# Mutating a minibinder against a VOC domain-containing protein

The target is a VOC domain-containing protein from Pseudomonadota.

Target sequence: MKILGHRHTGILTNDLDKMIDFYLGLGLVLKSRDIESGAFVENLVDSEGIVLDTAKLIIKDDDIPIKNLYVLELMSINNGVNSRKVNEILHFDFNSRANGVLDIAFTVDDINAVCQYVLDQGGDLISKPLKSVGGYPAWHCYLRDPEGNVLHIAENLLV

Starting binder: GMTKLERLKMSAANTAEMIKFVADNLAKLKLSGEERKEYKAAIERLSKRLEKTIKKIEKEEAK

Structure prediction before any mutation:
Amino acid sequence: MKILGHRHTGILTNDLDKMIDFYLGLGLVLKSRDIESGAFVENLVDSEGIVLDTAKLIIKDDDIPIKNLYVLELMSINNGVNSRKVNEILHFDFNSRANGVLDIAFTVDDINAVCQYVLDQGGDLISKPLKSVGGYPAWHCYLRDPEGNVLHIAENLLV
Amino acid sequence: GMTKLERLKMSAANTAEMIKFVADNLAKLKLSGEERKEYKAAIERLSKRLEKTIKKIEKEEAK
Repeated sequence: MKILGHRHTGILTNDLDKMIDFYLGLGLVLKSRDIESGAFVENLVDSEGIVLDTAKLIIKDDDIPIKNLYVLELMSINNGVNSRKVNEILHFDFNSRANGVLDIAFTVDDINAVCQYVLDQGGDLISKPLKSVGGYPAWHCYLRDPEGNVLHIAENLLV
Repeated sequence: GMTKLERLKMSAANTAEMIKFVADNLAKLKLSGEERKEYKAAIERLSKRLEKTIKKIEKEEAK
């Protein structure tokens, strides 16, 4: 048995529209947006009455088959009958430990422009852009999106 | 928080450091002809970025 490919990474959001706009500004493209509900969804996620508002974002590349494209899924939960925002934003701190997914990583074309954009959109810098130690010349930065999710971005200087 | 002007100056300083890093390696490393083309292309790209950032700084200072 083996994994055949990456399907998607999911992020639960408090303000789905704002988070879509944030990632579109980083160059992702909105592939689809759907309201998902009913028996299939309830059985799939083992949650009675759940309603999912889901956006699928891609890195567009006409030379890559759709099944091989990276997909970022942004979601909100609106339990239909009990519609509410239930997300508490956990701000991961490298000096204190919380279990879970640490980050999502992207290669970017201009790490300085991305850092400026993230700050302008209400995110935060965990670090300034720093040169890699040894190996291929790259600058790295850890930062937070507007809802506090950790992003690891890198610019490869030899592209 | 930082002003727009201060952020632009930080971006210019970071870009200058990137150029210095690539240029230092171009001078010090024993590179193939293909590798030299990549290093030169990176310097050209980063130099254009620095020029654009400097123009933005000048516009912001003129306000």

Every structure here, and every gain, loss or lack of change in binding, comes from computation rather than measurement.

## 1. Glu17 and Ala41

This mutant has aspartate in place of Glu17, which rests against the target's Trp139, and serine in place of Ala41, which has no lasting target contact. Predicted binding is unchanged, so the starting binder remains the template, the best design so far. The shorter Asp17 only grazes Trp139, and Ser41 stays out of contact. The packing at position 17 seems to contribute little.

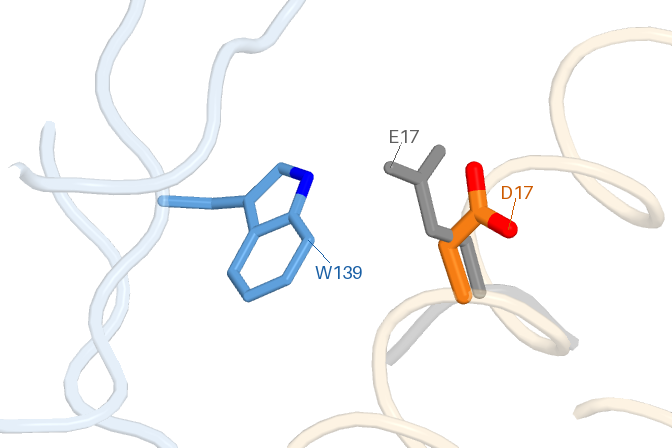
Aspartate in place of Glu17 beside Trp139, with the old side chain gray, the new one orange and the target's residues blue. Each close-up shows one of several predicted models, with close polar atoms joined by dashes; the text goes by what most predictions agree on, which may be fewer bonds.

## 2. Met18, Glu38 and Tyr39

Glutamate goes in place of Met18, isoleucine in place of Glu38 and tryptophan in place of Tyr39. Met18 lies against the target's Trp139 and Leu157, while Tyr39 packs against target Leu158 and Glu38 just brushes it.

Predicted binding is reduced, and the template stays. The mutant cannot be placed reliably on the target. A charge between two hydrophobic side chains makes Glu18 a natural suspect, though the other mutations may contribute.

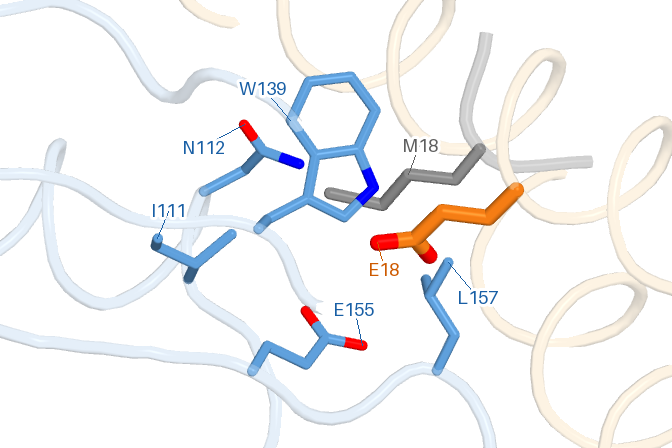
Glutamate in place of Met18, with target residues Ile111, Asn112, Trp139, Glu155 and Leu157.

## 3. Met10, Ser11 and Glu17

Here we have histidine in place of Met10, isoleucine in place of Ser11 and aspartate in place of Glu17. On the target, Met10 grazes Lys128, Ser11 sits against Asn112 and Glu17 meets Trp139.

The result is reduced predicted binding with an uncertain binding position, and nothing is kept. Asp17 was tolerated earlier, which points toward the other two mutations. Isoleucine may be too bulky for the space beside target Asn112.

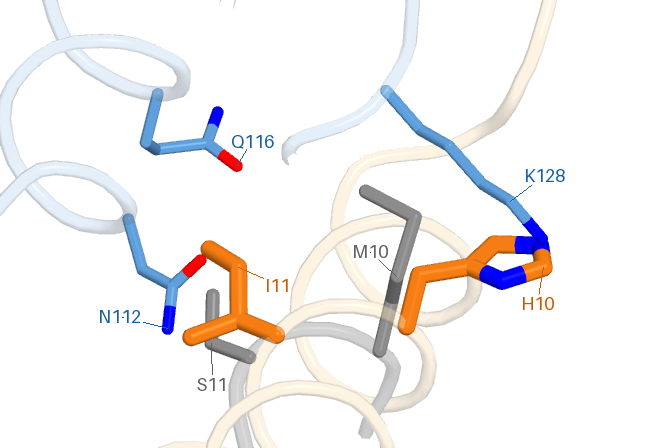
Isoleucine in place of Ser11 and histidine in place of Met10, near target Asn112, Gln116 and Lys128.

## 4. Arg7 and Ala42

The mutations are asparagine in place of Arg7 and valine in place of Ala42. Arg7 hydrogen-bonds to the target's Gln116 through its backbone, packs against Gln116 and Leu119, and forms a salt bridge with Asp120. Ala42 lightly touches target Leu157 and Leu158.

Predicted binding is about the same, and the template stands. Asn7 loses the salt bridge but still hydrogen-bonds to Gln116 and meets Leu119, while Val42 remains marginal. Binder Met10 gains target Pro129, and binder Val22 loses target Leu157. The salt bridge appears dispensable in this setting.

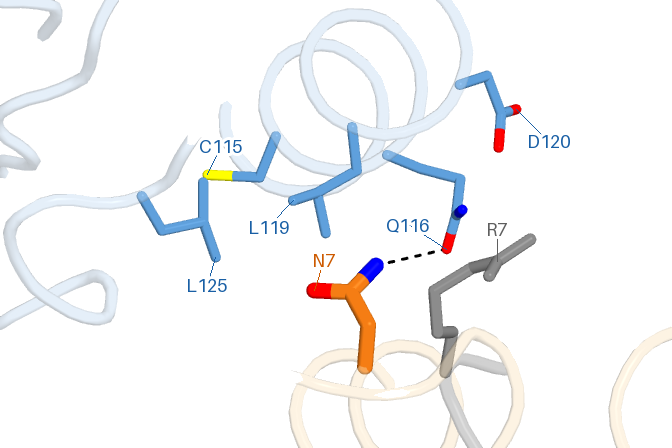
Asparagine in place of Arg7, with target residues including Gln116, Leu119 and Asp120.

## 5. Met18, Phe21 and Leu46

This mutant carries leucine in place of both Met18 and Phe21, and isoleucine in place of Leu46. On the target, Met18 contacts Trp139 and Leu157, Phe21 covers Lys131, Pro137 and Trp139, and Leu46 skims Glu155.

Predicted binding drops, no dependable complex emerges, and the mutations are discarded. All three preserve hydrophobic character, so shape may be the problem. Branched leucine might not fit where flexible methionine does.

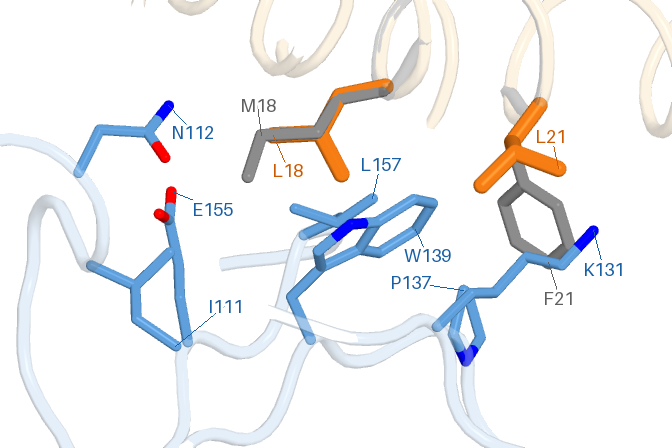
Leucine in place of Met18 and Phe21, laid onto the template's pose near target Lys131, Pro137, Trp139 and Leu157.

## 6. Arg7, Glu17 and Ala42

Lysine goes in place of Arg7, phenylalanine in place of Glu17 and methionine in place of Ala42. Arg7 engages the target's Gln116, Leu119 and Asp120, Glu17 rests on Trp139, and Ala42 is just within reach of Leu157 and Leu158.

Predicted binding is sharply reduced, so the template is retained. With no trustworthy placement, the cause is open. Lysine keeps the charge but has fewer hydrogen-bond donors, and the larger residues at 17 and 42 could crowd the interface.

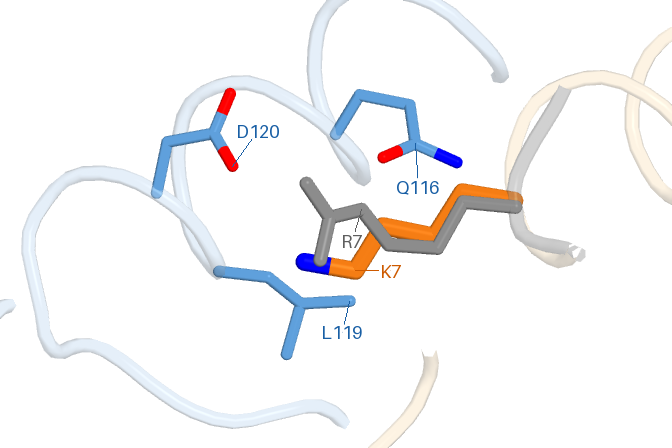
Lysine in place of Arg7, laid onto the template's pose beside target Gln116, Leu119 and Asp120.

## 7. Met10 and Phe21

Now there is tryptophan in place of Met10, which hardly reaches the target's Lys128, and aspartate in place of Phe21, which lies over target Lys131, Pro137 and Trp139.

Predicted binding is improved, and this mutant becomes the template. Trp10 spreads across the target's Cys115, Leu125, Lys128 and Pro129. Asp21 packs against Lys131 and hydrogen-bonds to Trp139, and binder Ser11 gains a hydrogen bond to target Gln116. The large ring probably covers a mostly nonpolar patch that methionine left open, while the carboxylate suits an indole NH and a nearby lysine. Their separate contributions are unknown.

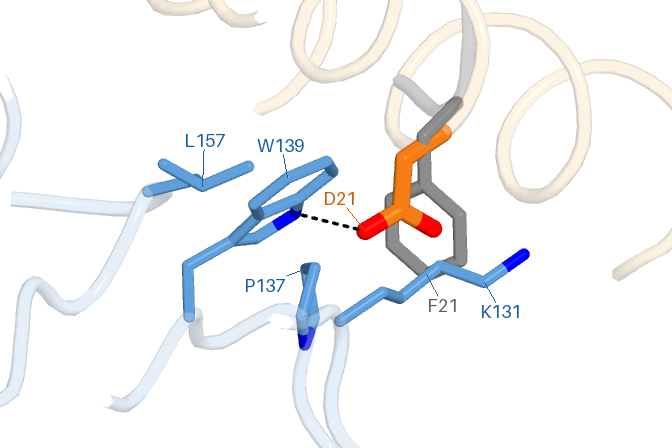
Aspartate in place of Phe21, with target Lys131, Pro137, Trp139 and Leu157.

## 8. Asn14 and Glu38

This one has threonine in place of Asn14, which hydrogen-bonds to the target's Asn112, and valine in place of Glu38, which brushes target Leu158.

Predicted binding improves, and both mutations join the template. Thr14 trades the hydrogen bond for packing against target Pro129 and Trp139, and Val38 settles against Leu158. Binder Ser11 loses its bond to target Gln116, and binder Arg45 loses contact with target Val159. Better matching of nonpolar surfaces, at either site or both, plausibly outweighs those losses.

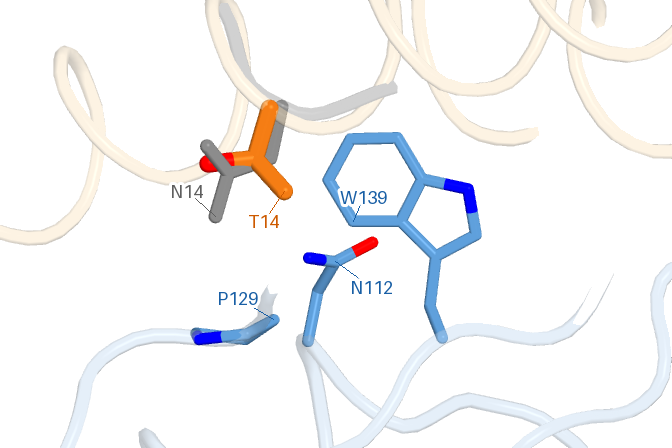
Threonine in place of Asn14, among target Asn112, Pro129 and Trp139.

## 9. Asn25, Ala42 and Leu46

The mutant puts aspartate in place of Asn25, serine in place of Ala42 and glutamine in place of Leu46. Asn25 lies against the target's Pro137. Ala42 grazes target Leu157 and Leu158, and Leu46 grazes Glu155 and Leu157.

Predicted binding falls steeply, and the template is kept. Asp25 forms a salt bridge with target Lys131, Gln46 hydrogen-bonds to Glu155, and Ser42 makes only glancing contact. However, binder Thr14 and Glu17 leave target Trp139, and binder Met18 leaves Leu157. The new polar links, and some added packing by binder Arg7 and Thr14, apparently fail to replace that central contact.

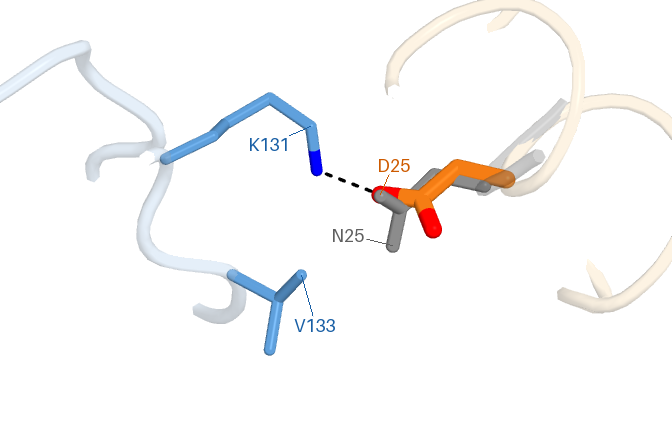
Aspartate in place of Asn25 near target Lys131 and Val133, with the old binder laid onto the new pose.

## 10. Ser11, Leu29 and Leu46

Proline goes in place of Ser11, asparagine in place of Leu29 and glutamine in place of Leu46. Ser11 now only skims the target's Asn112 and Gln116, Leu29 sits in a loop without regular target contact, and Leu46 brushes target Glu155 and Leu157.

This time predicted binding is improved, and all three are carried forward. Pro11 packs against Asn112 and hydrogen-bonds to it through the backbone, Gln46 hydrogen-bonds to Glu155, and Asn29 stays clear. Binder Arg7 gains a bond to the backbone of target Gln116, while binder Thr14 loses target Pro129.

Proline usually strains a helix, but its compact ring may fit here. Gln46 offers the target's carboxylate a donor, yet it was also in mutant 9, so it does not guarantee a gain.

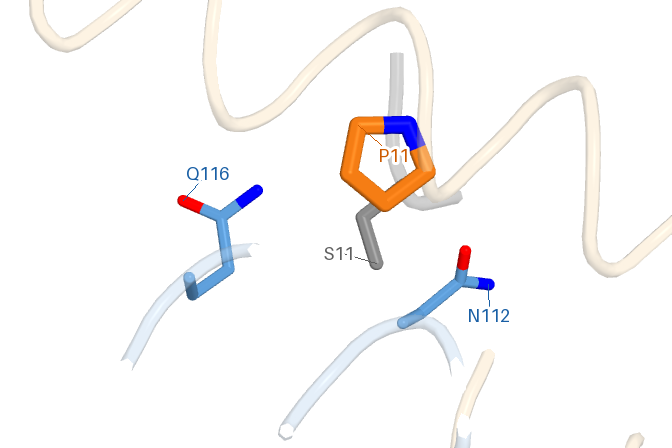
Proline in place of Ser11, beside target Asn112 and Gln116.

## 11. Arg7, Thr14 and Arg49

Here there is lysine in place of Arg7, isoleucine in place of Thr14 and methionine in place of Arg49. Arg7 holds the target's Gln116, Leu119 and Asp120, and Thr14 meets Trp139. Arg49 hydrogen-bonds to the backbone of target Asp109 and forms salt bridges with Asp110 and Glu155.

Predicted binding is greatly reduced, the placement is unreliable, and the template stays. Methionine cannot pair with that acidic cluster, which is one likely cost. Lys7 also appeared in mutant 6, so it remains a suspect too.

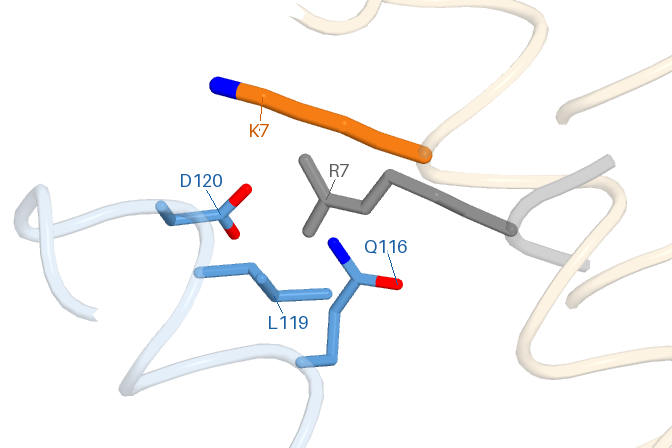
Lysine in place of Arg7, with target Gln116, Leu119 and Asp120.

## 12. Lys4 and Asp24

This mutant has arginine in place of Lys4 and glutamate in place of Asp24, neither of which regularly touches the target. Predicted binding is unchanged, and neither is adopted. The longer Glu24 reaches target Lys131 to form a salt bridge, Arg4 stays away, and binder Thr14 picks up target Asn112. Salt bridges at the edge of an interface often add little because water competes for both charges.

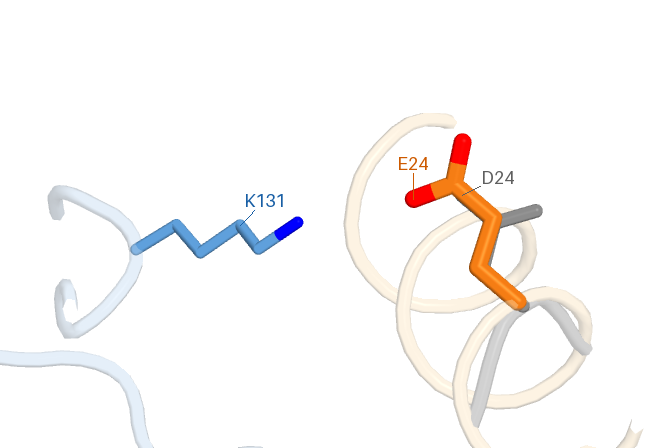
Glutamate in place of Asp24, with target Lys131.

## 13. Lys4 and Ala27

Arginine again goes in place of Lys4, now with lysine in place of Ala27. Neither original residue has a persistent target contact. Predicted binding holds level, and so the template remains. Both new side chains stay off the target, which probably explains the indifference, although binder Thr14 again meets target Asn112.

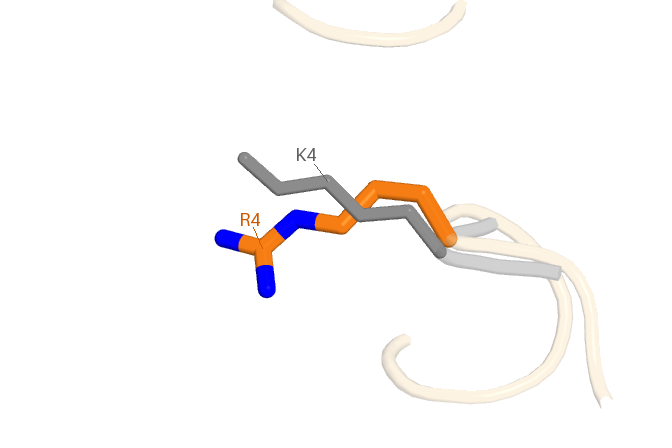
Arginine in place of Lys4, with no target residue close enough to draw.

## 14. Glu17, Ala27 and Ala42

The mutations are alanine in place of Glu17, lysine in place of Ala27 and serine in place of Ala42. Glu17 rests on the target's Trp139, Ala27 is out of contact, and Ala42 grazes target Leu157 and Leu158.

There is no real change in predicted binding, and none is kept. Ala17 still packs against Trp139, suggesting that the glutamate's charge is unnecessary. Lys27 stays clear. Ser42 hydrogen-bonds to the backbone of Leu157, and binder Thr14 and Val38 add target Asn112 and Val159 respectively, without net benefit.

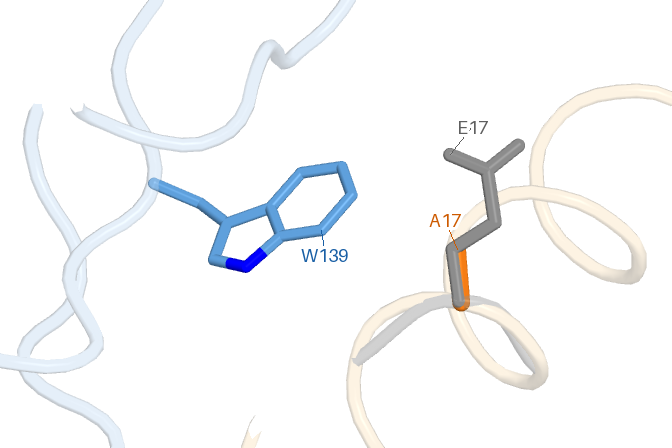
Alanine in place of Glu17, next to target Trp139.

## 15. Trp10 and Lys20

Methionine returns in place of Trp10, which covers the target's Cys115, Leu125, Lys128 and Pro129. Alanine goes in place of Lys20, which has no lasting target contact.

Predicted binding is reduced, so the template keeps both residues. Met10 retains only Leu125, and binder Arg7 loses some hydrogen bonding to target Gln116, though binder Thr14 gains target Asn112 and Pro129. Since position 20 stays off the target, losing the broad tryptophan ring is the likelier cause.

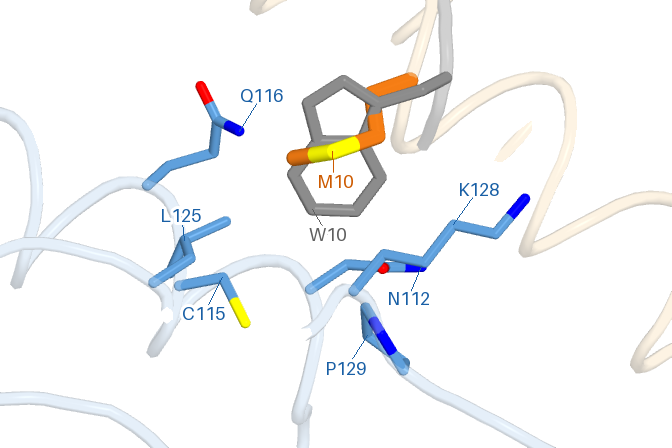
Methionine in place of Trp10, with target residues including Cys115, Leu125, Lys128 and Pro129.

## 16. Asp21 and Arg45

This mutant has glycine in place of Asp21 and glutamate in place of Arg45. In the template, Asp21 packs against the target's Lys131 and Pro137, forms a salt bridge with Lys131 and hydrogen-bonds to Trp139. Arg45 hydrogen-bonds to the backbone of target Leu157.

Predicted binding is much reduced, with no convincing placement, and the mutant is dropped. Either mutation could be responsible. Glycine removes the side chain and tends to loosen helices, while glutamate brings negative charge toward an acidic part of the target.

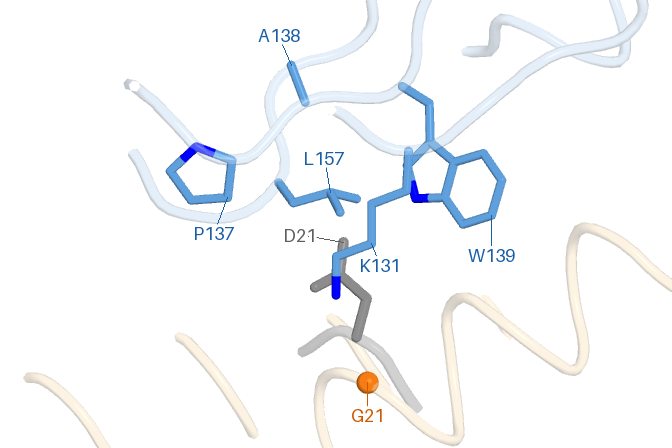
Glycine in place of Asp21, with target residues including Lys131, Pro137 and Trp139.

## 17. Asn25 and Arg49

Leucine goes in place of Asn25, which hydrogen-bonds to the backbone of the target's Gly135 and lies against Pro137. Asparagine goes in place of Arg49, the partner of target Asp109, Asp110 and Glu155.

A large reduction in predicted binding follows, and the template stays. The complex is too uncertain to read, but asparagine lacks arginine's reach and charge, and leucine's side chain cannot hydrogen-bond. Together with mutant 11, this suggests that Arg49 matters, although it never changes alone.

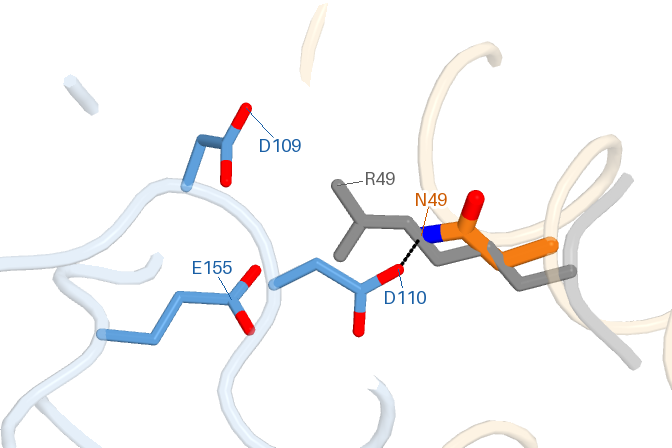
Asparagine in place of Arg49, with target Asp109, Asp110 and Glu155.

## 18. Val22 and Ala42

Here we have asparagine in place of Val22, which packs against the target's Leu157, and phenylalanine in place of Ala42, which just touches target Leu157 and Leu158.

Predicted binding is strongly reduced, and neither mutation is retained. Phe42 presses against target Trp139, Glu155 and Leu157, while Asn22 only skims Lys131 and Leu157. Binder Pro11 and Thr14 gain contacts, but binder Arg7 loses target Leu119 and some bonding to Gln116. The ring may wedge the binder out of position, and a polar residue at 22 probably suits Leu157 poorly.

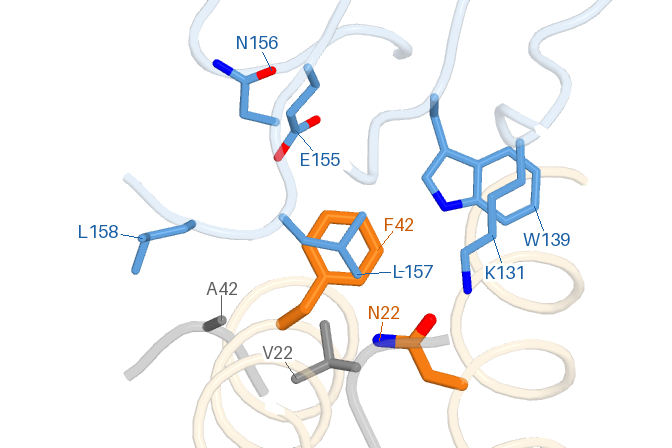
Phenylalanine in place of Ala42 and asparagine in place of Val22, near target Lys131, Trp139, Glu155 and Leu157.

## 19. Glu17, Asn25 and Ala42

This mutant combines alanine in place of Glu17, aspartate in place of Asn25 and serine in place of Ala42. On the target, Glu17 touches Trp139, Asn25 meets Pro137 and the Gly135 backbone, and Ala42 brushes Leu157 and Leu158.

Predicted binding is essentially unchanged, as is the template. Ala17 keeps Trp139, Asp25 keeps Pro137 but loses Gly135, and Ser42 bonds to the Leu157 backbone. Binder Thr14 and Val38 again add target Asn112 and Val159. Asp25, Ser42 and Gln46 are all present, as in mutant 9, so that steep loss seems to depend on the surrounding sequence.

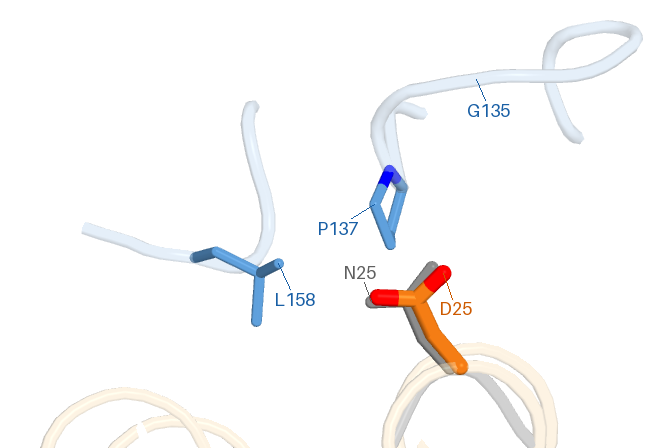
Aspartate in place of Asn25, with target Gly135, Pro137 and Leu158.

## What this target wants from a binder

The best design overall is mutant 10, which carries Trp10, Pro11, Thr14, Asp21, Asn29, Val38 and Gln46. Its predicted binding is greatly improved over the start, and its interface is modelled with confidence.

Final binder: GMTKLERLKWPAATTAEMIKDVADNLAKNKLSGEERKVYKAAIERQSKRLEKTIKKIEKEEAK

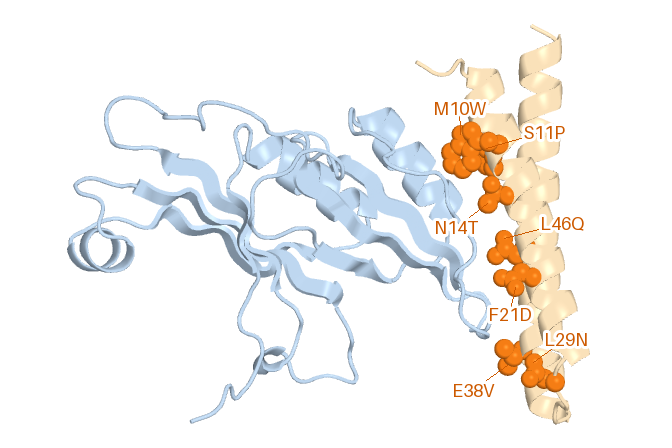
The final complex, with the target pale blue, the binder pale orange and side chains that differ from the start as orange spheres.

On the binder's first helix, the predictions favor a broad aromatic at 10 over the target's Cys115, Leu125, Lys128 and Pro129. They favor compact residues at 11 and 14, with Pro11 and Thr15 meeting target Asn112 and Thr14 meeting Trp139. Met18 and Val22 supply nonpolar packing around target Trp139 and Leu157, while Asp21 pairs with Lys131 and Trp139. Arg7 engages target Gln116, Leu119 and Asp120, although asparagine was tolerated there early on.

On the second helix, they favor hydrophobic residues at 38 and 39 against target Leu158 and a small residue at 42. Arg45, Gln46 and Arg49 provide donors and positive charge for the target's Leu157 backbone and its acidic Asp109, Asp110 and Glu155.

The predictions argue against replacing Met18 or Arg49, stripping the side chain from 21, reversing the charge at 45, or putting lysine at 7, a polar residue at 22 or bulk at 42. These warnings all come from combined mutations, so each is an inference. Binder positions 4, 24, 27 and 41 look permissive, as does 17 for smaller residues, and extra peripheral contacts bring little predicted gain.